The binder covers a largely helical surface of its target, a glutaredoxin domain-containing protein from an unclassified member of Candidatus Bathyarchaeota. Charged and hydrophobic side chains lie close together on these helices, and the site extends onto the neighboring loops.

Target sequence: MFILTLYEVGLALKAIVYTTPTCPNCKVLERFLNELGVEYEEKNMLDLDVQTELIMMDVFTTSAPILRVGDKFLTIKELFNGGKLNVRLIKDVLGVEGSG

The binder is an antibody Fv that starts from these sequences: VH: QVQLVESGGGVVRPGRSLRLSCAASGFDFSRKPMNWVRQAPGKGLEWVAYIRYNGSKKYYRDSVKGRFTISRDDSKNTLYLQMNSLRTEDTAVYYCARRIELYDEEYDLYYFEMVWGLGTTVTVSS VL: DIVMTQSPLSLSVTPGEPASISCRSSQSLLIMGDVNYLDWYLQKPGHSPQLLIYLASHRASGVPDRFSGSGSGTEYTLKISRVEAEDVGVYYCMQDLDTPLTFGQGTKLEIK

Computed backbone of the complex, before any changes:
């Protein structure tokens, strides 16, 4: 029995990165996603429509970044462990196997 | 193993054009961003251009913007740099480069290392 | 773009003696008060650059312990405790925080 990642089945869960202008932590996350080849949409948390979207999903943090994959939300406290990305958690949520 | 082999360099006069190619192997090229980096004789490394996977986003150093075009053909695993209106200050060894993800078990850290091609020499002189 | 500035640009060192290279960034590379996104590379004559130090202070695989990195925020230092003949080349700091990646000017190390 094989468990395929979302890349292997040709179906991708939509990834969204919620950012603010001049956000170094956002740059760290986005660089990592780009290196993995993960498609994502960027949304600016200063936009009122984006704030409304987050509130309606019971996401009340004002700190960027936020990574959304499907209906899962990872906030900065989950995305980072002491300044370094929580790579294992992020890959798990994205359904991405580790690569060398 | 990962290999990057540049070609297309040469000697040209100012104002002319060259197209550099980089043949990639040993990894899934279509899913990785790629870079061109150059090194002028006796000078340091200088990033030139970046292209996101599938070509969705491109960035250029200001001094080459409007003259150079980075592109990729994922079906051929090939990265390109079209260099137009060449100037003497464009004289350099041009490297294609990508990043690989590495894991340090001792510190439980993930990091990236830049992997470089062999380079191709571009000389612009009158 | 984040500007990286190295000093000195050239070093001439007697074998067995220490060497120190400084790197300054135009903006902080420190994330969450903990991790600095600064790498050091060595380009030996006739070779492509190779990674020495990642995240300011961690030695890459196979790098001798005579190499060490330190610093935080906007100021970083690479030290070689005892320079050997094989250490000849050009040393670069590189910021790994923001796209595009940018390098210092390079520091050429030579043996006296």

All structures and binding outcomes here come from prediction, not from experiment. Numbering is sequential along each chain. Binder residues are marked VH or VL, and the rest belong to the target. Each step makes substitutions in the template, the best design so far, and is compared with it.

## Step 1

What does VH Y103F/Y107F do by removing two hydroxyls from CDR-H3?

The pair is predicted to be harmless, with no gain, so the template stays. VH Y103 gives up its hydrogen bond to R88, and VH Y107 loses a marginal contact with K84. Neither hydroxyl appears to contribute much.

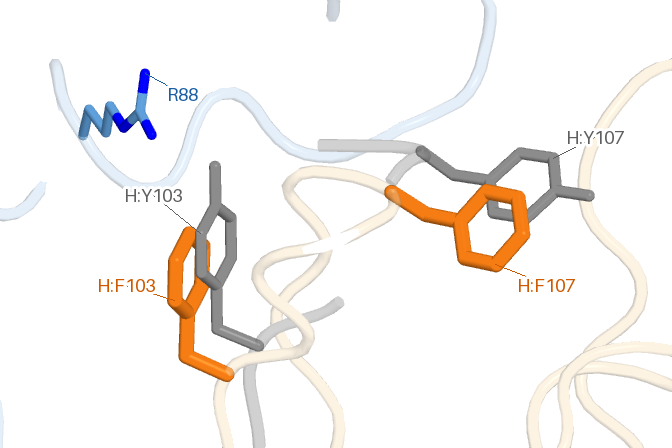
VH Y103F/Y107F near target R88, with old side chains gray, new ones orange and target residues blue. Each close-up shows one of several predicted models, with close polar atoms joined by dashes; the text goes by what most predictions agree on, which may be fewer bonds.

## Step 2

How does VH F112L, a smaller hydrophobic residue in CDR-H3, fare?

It is predicted to bind better and becomes the template. Phenylalanine rests against F32 and E35, whereas leucine lies against R31 and E35. VH E101 now reaches F32, VL Y37 reaches R31 and VL L97 reaches V28, although some VL contacts with G83 and a backbone hydrogen bond from VL D96 to R31 go. The smaller side chain may let both chains settle against this helix.

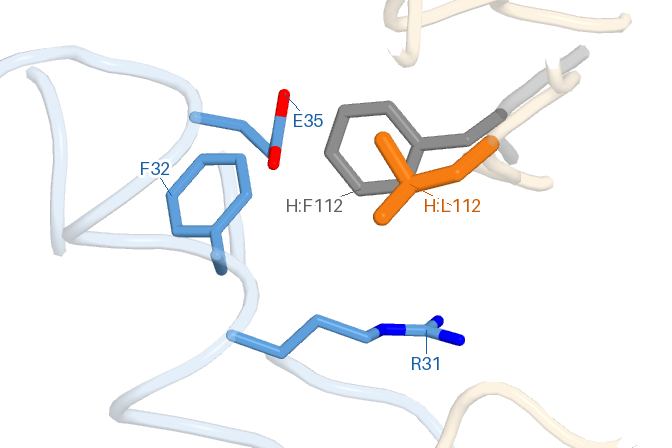
VH F112L with target R31, F32 and E35.

## Step 3

What happens when VH E101N removes a charge from CDR-H3?

It is predicted to weaken binding and is not kept. Glutamate lies against F32 and forms a salt bridge with K91. The shorter, neutral asparagine only grazes F32, L36 and G100, suggesting that reach, charge or both matter here.

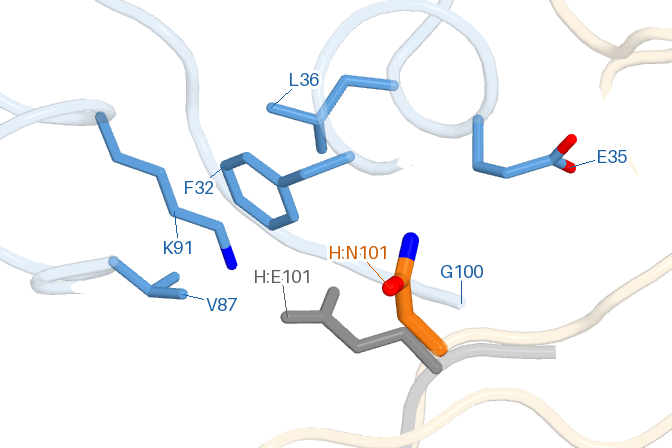
VH E101N with target F32, L36, K91 and G100.

## Step 4

How does CDR-L1 respond to VL M32W/D34T?

This variant is predicted to bind far worse. In the template, VL M32 nestles among N25, I76, F80 and G82, while VL D34 hydrogen-bonds to the G83 backbone. The variant cannot be placed reliably, so its contacts are unknown. Tryptophan may be too bulky for a space that suits flexible methionine, but either substitution could be responsible.

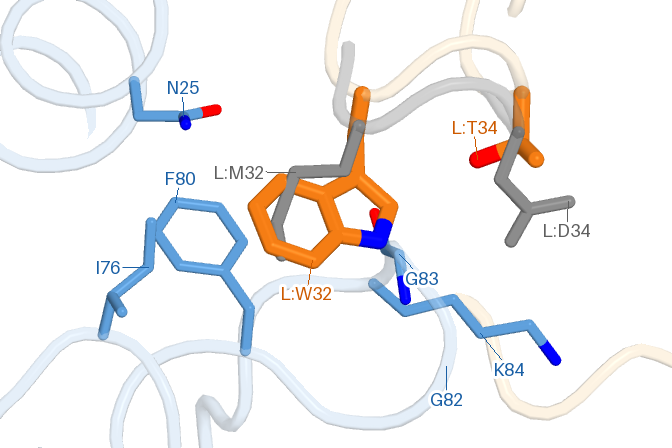
VL M32W/D34T with target N25, I76, F80 and G83.

## Step 5

What follows from VH Y110L/L112D in CDR-H3?

The pair is predicted to be very harmful. VH Y110 normally lies against V87 and R88, and VH L112 against R31 and E35, but no dependable binding geometry emerges for the variant. An aspartate near acidic E35 could be repelled, and losing the tyrosine ring could add to the cost.

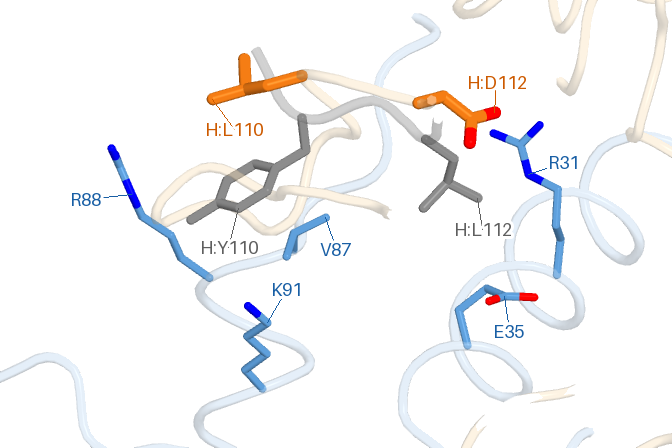
VH Y110L/L112D laid onto the template's pose, with target R31, E35, V87 and R88.

## Step 6

What if VH Y107A in CDR-H3 accompanies VL Y37L in CDR-L1?

Together they are predicted to weaken binding greatly. VH position 107 only brushes K84 with either side chain. VL Y37, however, sits against V28 and R31, which leucine hardly reaches, and the salt bridge from VH R99 to E35 also disappears. The VL substitution is the likelier cause, though this step does not isolate it.

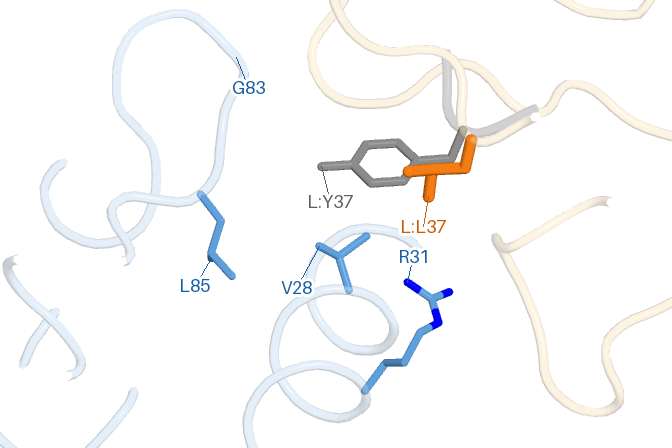
VL Y37L with target V28 and R31.

## Step 7

How do VH Y110I in CDR-H3 and VL M32K in CDR-L1 fare together?

The design is predicted to bind far worse, and its position on the target is uncertain. One substitution removes the ring beside V87 and R88. The other puts a charge where methionine meets hydrophobic I76 and F80, a plausibly poor setting for lysine. Both may contribute.

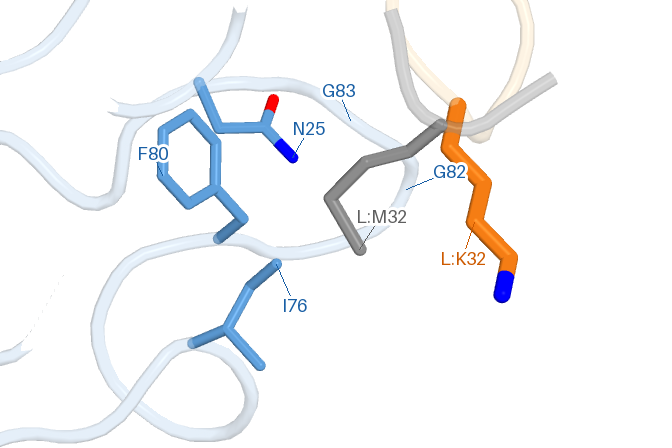
VL M32K with target N25, I76 and F80.

## Step 8

What does the added bulk of VL L97W do in CDR-L3?

It is predicted to be harmful, so the template from step 2 stands. Leucine touches K27 and V28, while tryptophan touches P24 and K27. VH L112 also loses R31. Despite some contacts gained elsewhere, the large ring may disturb the fit along the helix.

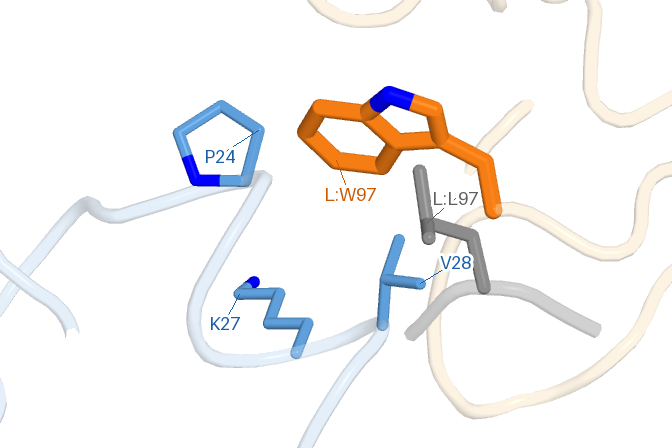
VL L97W with target P24, K27 and V28.

## Step 9

What comes of pairing VH Y53H in CDR-H2 with VL P100L in CDR-L3?

The pair is predicted to strengthen binding, and both enter the template. Tyrosine hydrogen-bonds to the backbone of V38 and E39. Histidine instead bonds to the G37 backbone and to E39, and neighboring VH N54 gains its own hydrogen bond to E39. VL position 100 makes no lasting target contact either way. The new polar network is a plausible explanation, but an indirect effect of replacing proline remains possible.

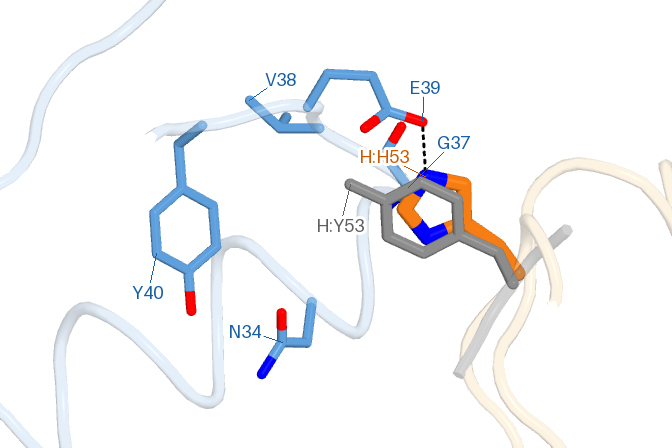
VH Y53H with target G37, V38 and E39.

## Step 10

How does VH Y110I in CDR-H3 behave on its own?

It is predicted to bind worse and is set aside. Tyrosine leans on V87 and R88, whereas isoleucine keeps no consistent contact with the target. The shorter, branched side chain apparently cannot replace the broad face of the ring.

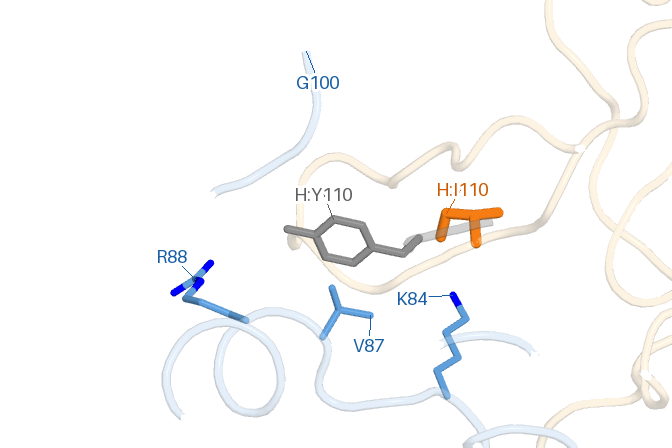
VH Y110I with target V87 and R88.

## Step 11

What is the effect of VH R99K/Y107R in CDR-H3?

Predicted binding is about the same, and the template is unchanged. Lysine stays against E35 but lacks the salt bridge made by VH R99. VH position 107 goes from grazing K84 to hydrogen-bonding with it through the binder's backbone. The loss and gain may cancel, or both may be minor.

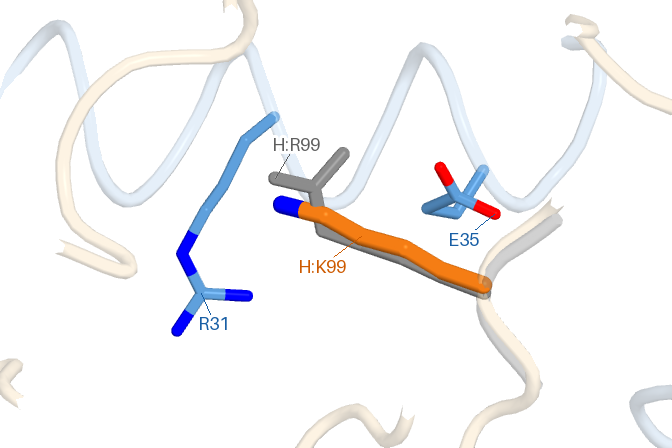
VH R99K with target R31 and E35.

## Step 12

What happens with VL Y37T, a small polar residue in CDR-L1?

This single substitution is predicted to be very harmful. In the template, the tyrosine covers V28 and hydrogen-bonds to the G83 backbone. With threonine, no trustworthy arrangement of the complex emerges. As step 6 also suggests, this position seems to need the length and flat surface of tyrosine.

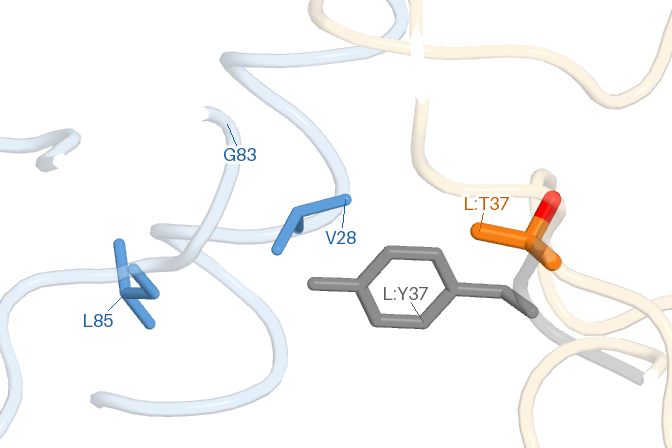
VL Y37T with target V28, G83 and L85.

## Step 13

How does VH N54D/Y110L, spanning CDR-H2 and CDR-H3, compare?

It is predicted to bind far worse. Aspartate loses the hydrogen bond that asparagine makes to E39, perhaps through repulsion between the acids, and VH H53 loses its bond to E39 too. Leucine touches F32 and V87 where tyrosine touches V87 and R88. With two patches altered, the cost cannot be assigned to just one.

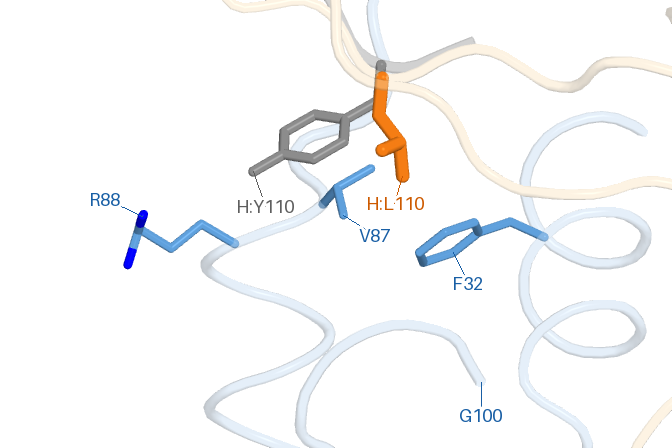
VH Y110L with target F32, V87 and R88.

## Step 14

What do the conservative substitutions VL I31V/D34E do in CDR-L1?

They are predicted to be helpful, and both join the template. Valine keeps the isoleucine's contact with V28 and exchanges P24 for N25. Glutamate stays against G83 but drops the aspartate's hydrogen bond to that backbone. These contacts do not clearly explain the gain, and neither substitution can be credited alone.

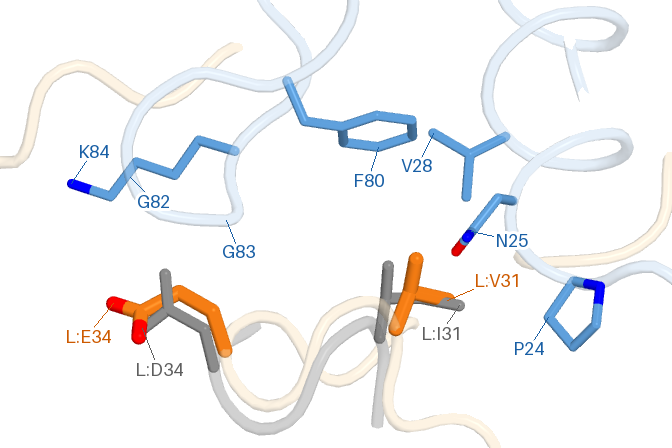
VL I31V/D34E with target P24, N25, V28 and G83.

## Step 15

What results from VH K32N/E101T, in CDR-H1 and CDR-H3?

The combination is predicted to weaken binding sharply. VH K32 hydrogen-bonds to the E35 backbone, while asparagine has no stable contact. Threonine gives up the salt bridge from VH E101 to K91 and merely skims L36 and S99. Both replacements seem too short for the original partners, and the second echoes step 3.

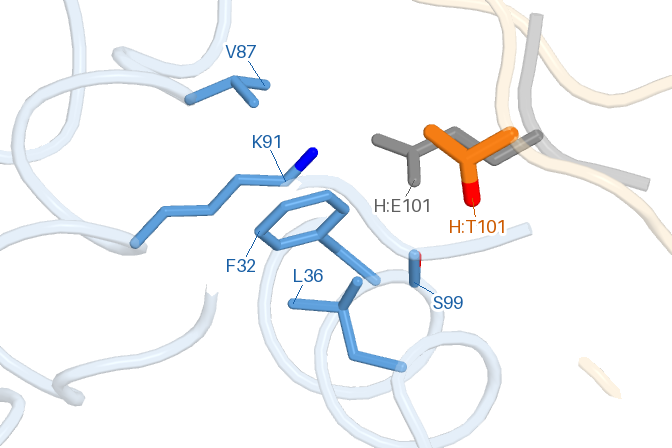
VH E101T with target L36, K91 and S99.

## Step 16

How does a long, basic side chain fare in CDR-H3 with VH Y110R?

It is predicted to be harmful and is not carried forward. Arginine touches V87 just as tyrosine does, but the CDR-H2 hydrogen bonds to E39 and Y40 are lost. A positive charge near R88 and K91 may shift the binder, though the local contact alone does not explain the result.

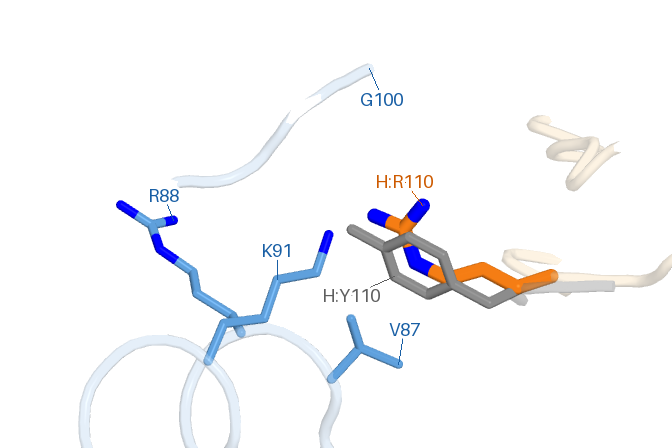
VH Y110R with target V87, R88 and K91.

## Step 17

What does VH Y103E do by adding an acid to CDR-H3?

It is predicted to be harmless but no better, so the template stays. The tyrosine's hydrogen bond to R88 goes, and glutamate only brushes V87 and R88 without forming a salt bridge. As in step 1, that hydrogen bond seems dispensable.

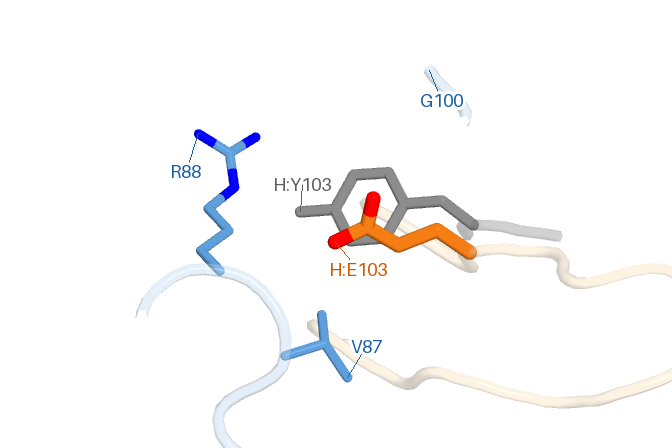
VH Y103E with target V87 and R88.

## Step 18

What happens when VH R99N in CDR-H3 joins VL Y37I in CDR-L1?

The variant is predicted to bind far worse. Asparagine stays against E35, adds a hydrogen bond to it and removes a positive charge near R31. Isoleucine, however, scarcely reaches V28 and loses R31, both of which tyrosine covers. Given steps 6 and 12, the missing ring is the more probable cause.

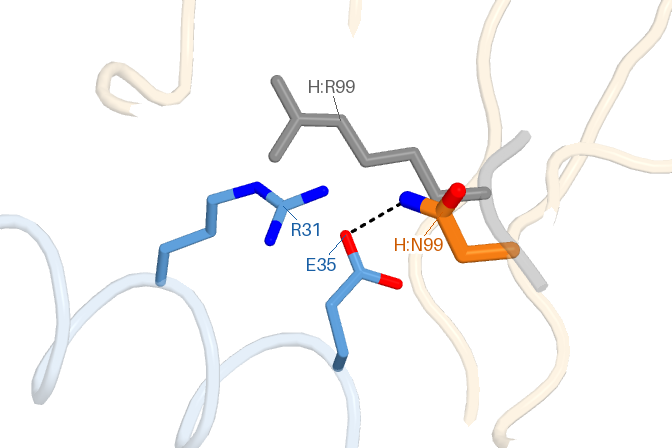
VH R99N with target R31 and E35.

## The overall picture

The best design is the template from step 14, carrying VH Y53H/F112L and VL I31V/D34E/P100L. It is predicted to bind far better than the start, with moderate confidence in the modelled interface.

Final sequences: VH: QVQLVESGGGVVRPGRSLRLSCAASGFDFSRKPMNWVRQAPGKGLEWVAYIRHNGSKKYYRDSVKGRFTISRDDSKNTLYLQMNSLRTEDTAVYYCARRIELYDEEYDLYYLEMVWGLGTTVTVSS VL: DIVMTQSPLSLSVTPGEPASISCRSSQSLLVMGEVNYLDWYLQKPGHSPQLLIYLASHRASGVPDRFSGSGSGTEYTLKISRVEAEDVGVYYCMQDLDTLLTFGQGTKLEIK

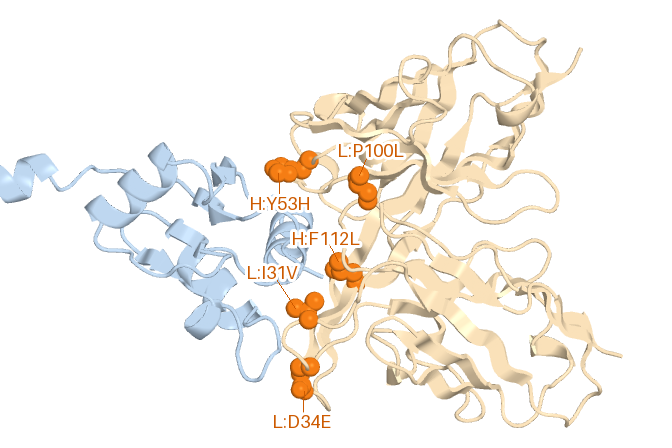
The whole final complex, with the target pale blue, the binder pale orange and side chains that differ from the start as orange spheres.

The predictions favor a close fit against the target helix bearing V28, R31 and E35. Single substitutions give the clearest evidence: tyrosine at VL 37, leucine rather than phenylalanine at VH 112, and leucine rather than tryptophan at VL 97. Along the helix bearing V87 and K91, they favor tyrosine at VH 110 for packing and glutamate at VH 101 for a salt bridge.

Paired substitutions give less certain support to histidine and asparagine at VH 53 and 54 as hydrogen-bond partners for E39, methionine at VL 32 against I76 and F80, and valine with glutamate at VL 31 and 34. VH 99, 103 and 107 tolerate at least some replacements.

Above all, the predictions argue against replacing the tyrosines at VL 37 and VH 110 with non-aromatic residues, or making VH 101 short and neutral. More tentatively, they disfavor bulk or charge at VL 32, and acids at VH 54 or 112, where the target already presents glutamates.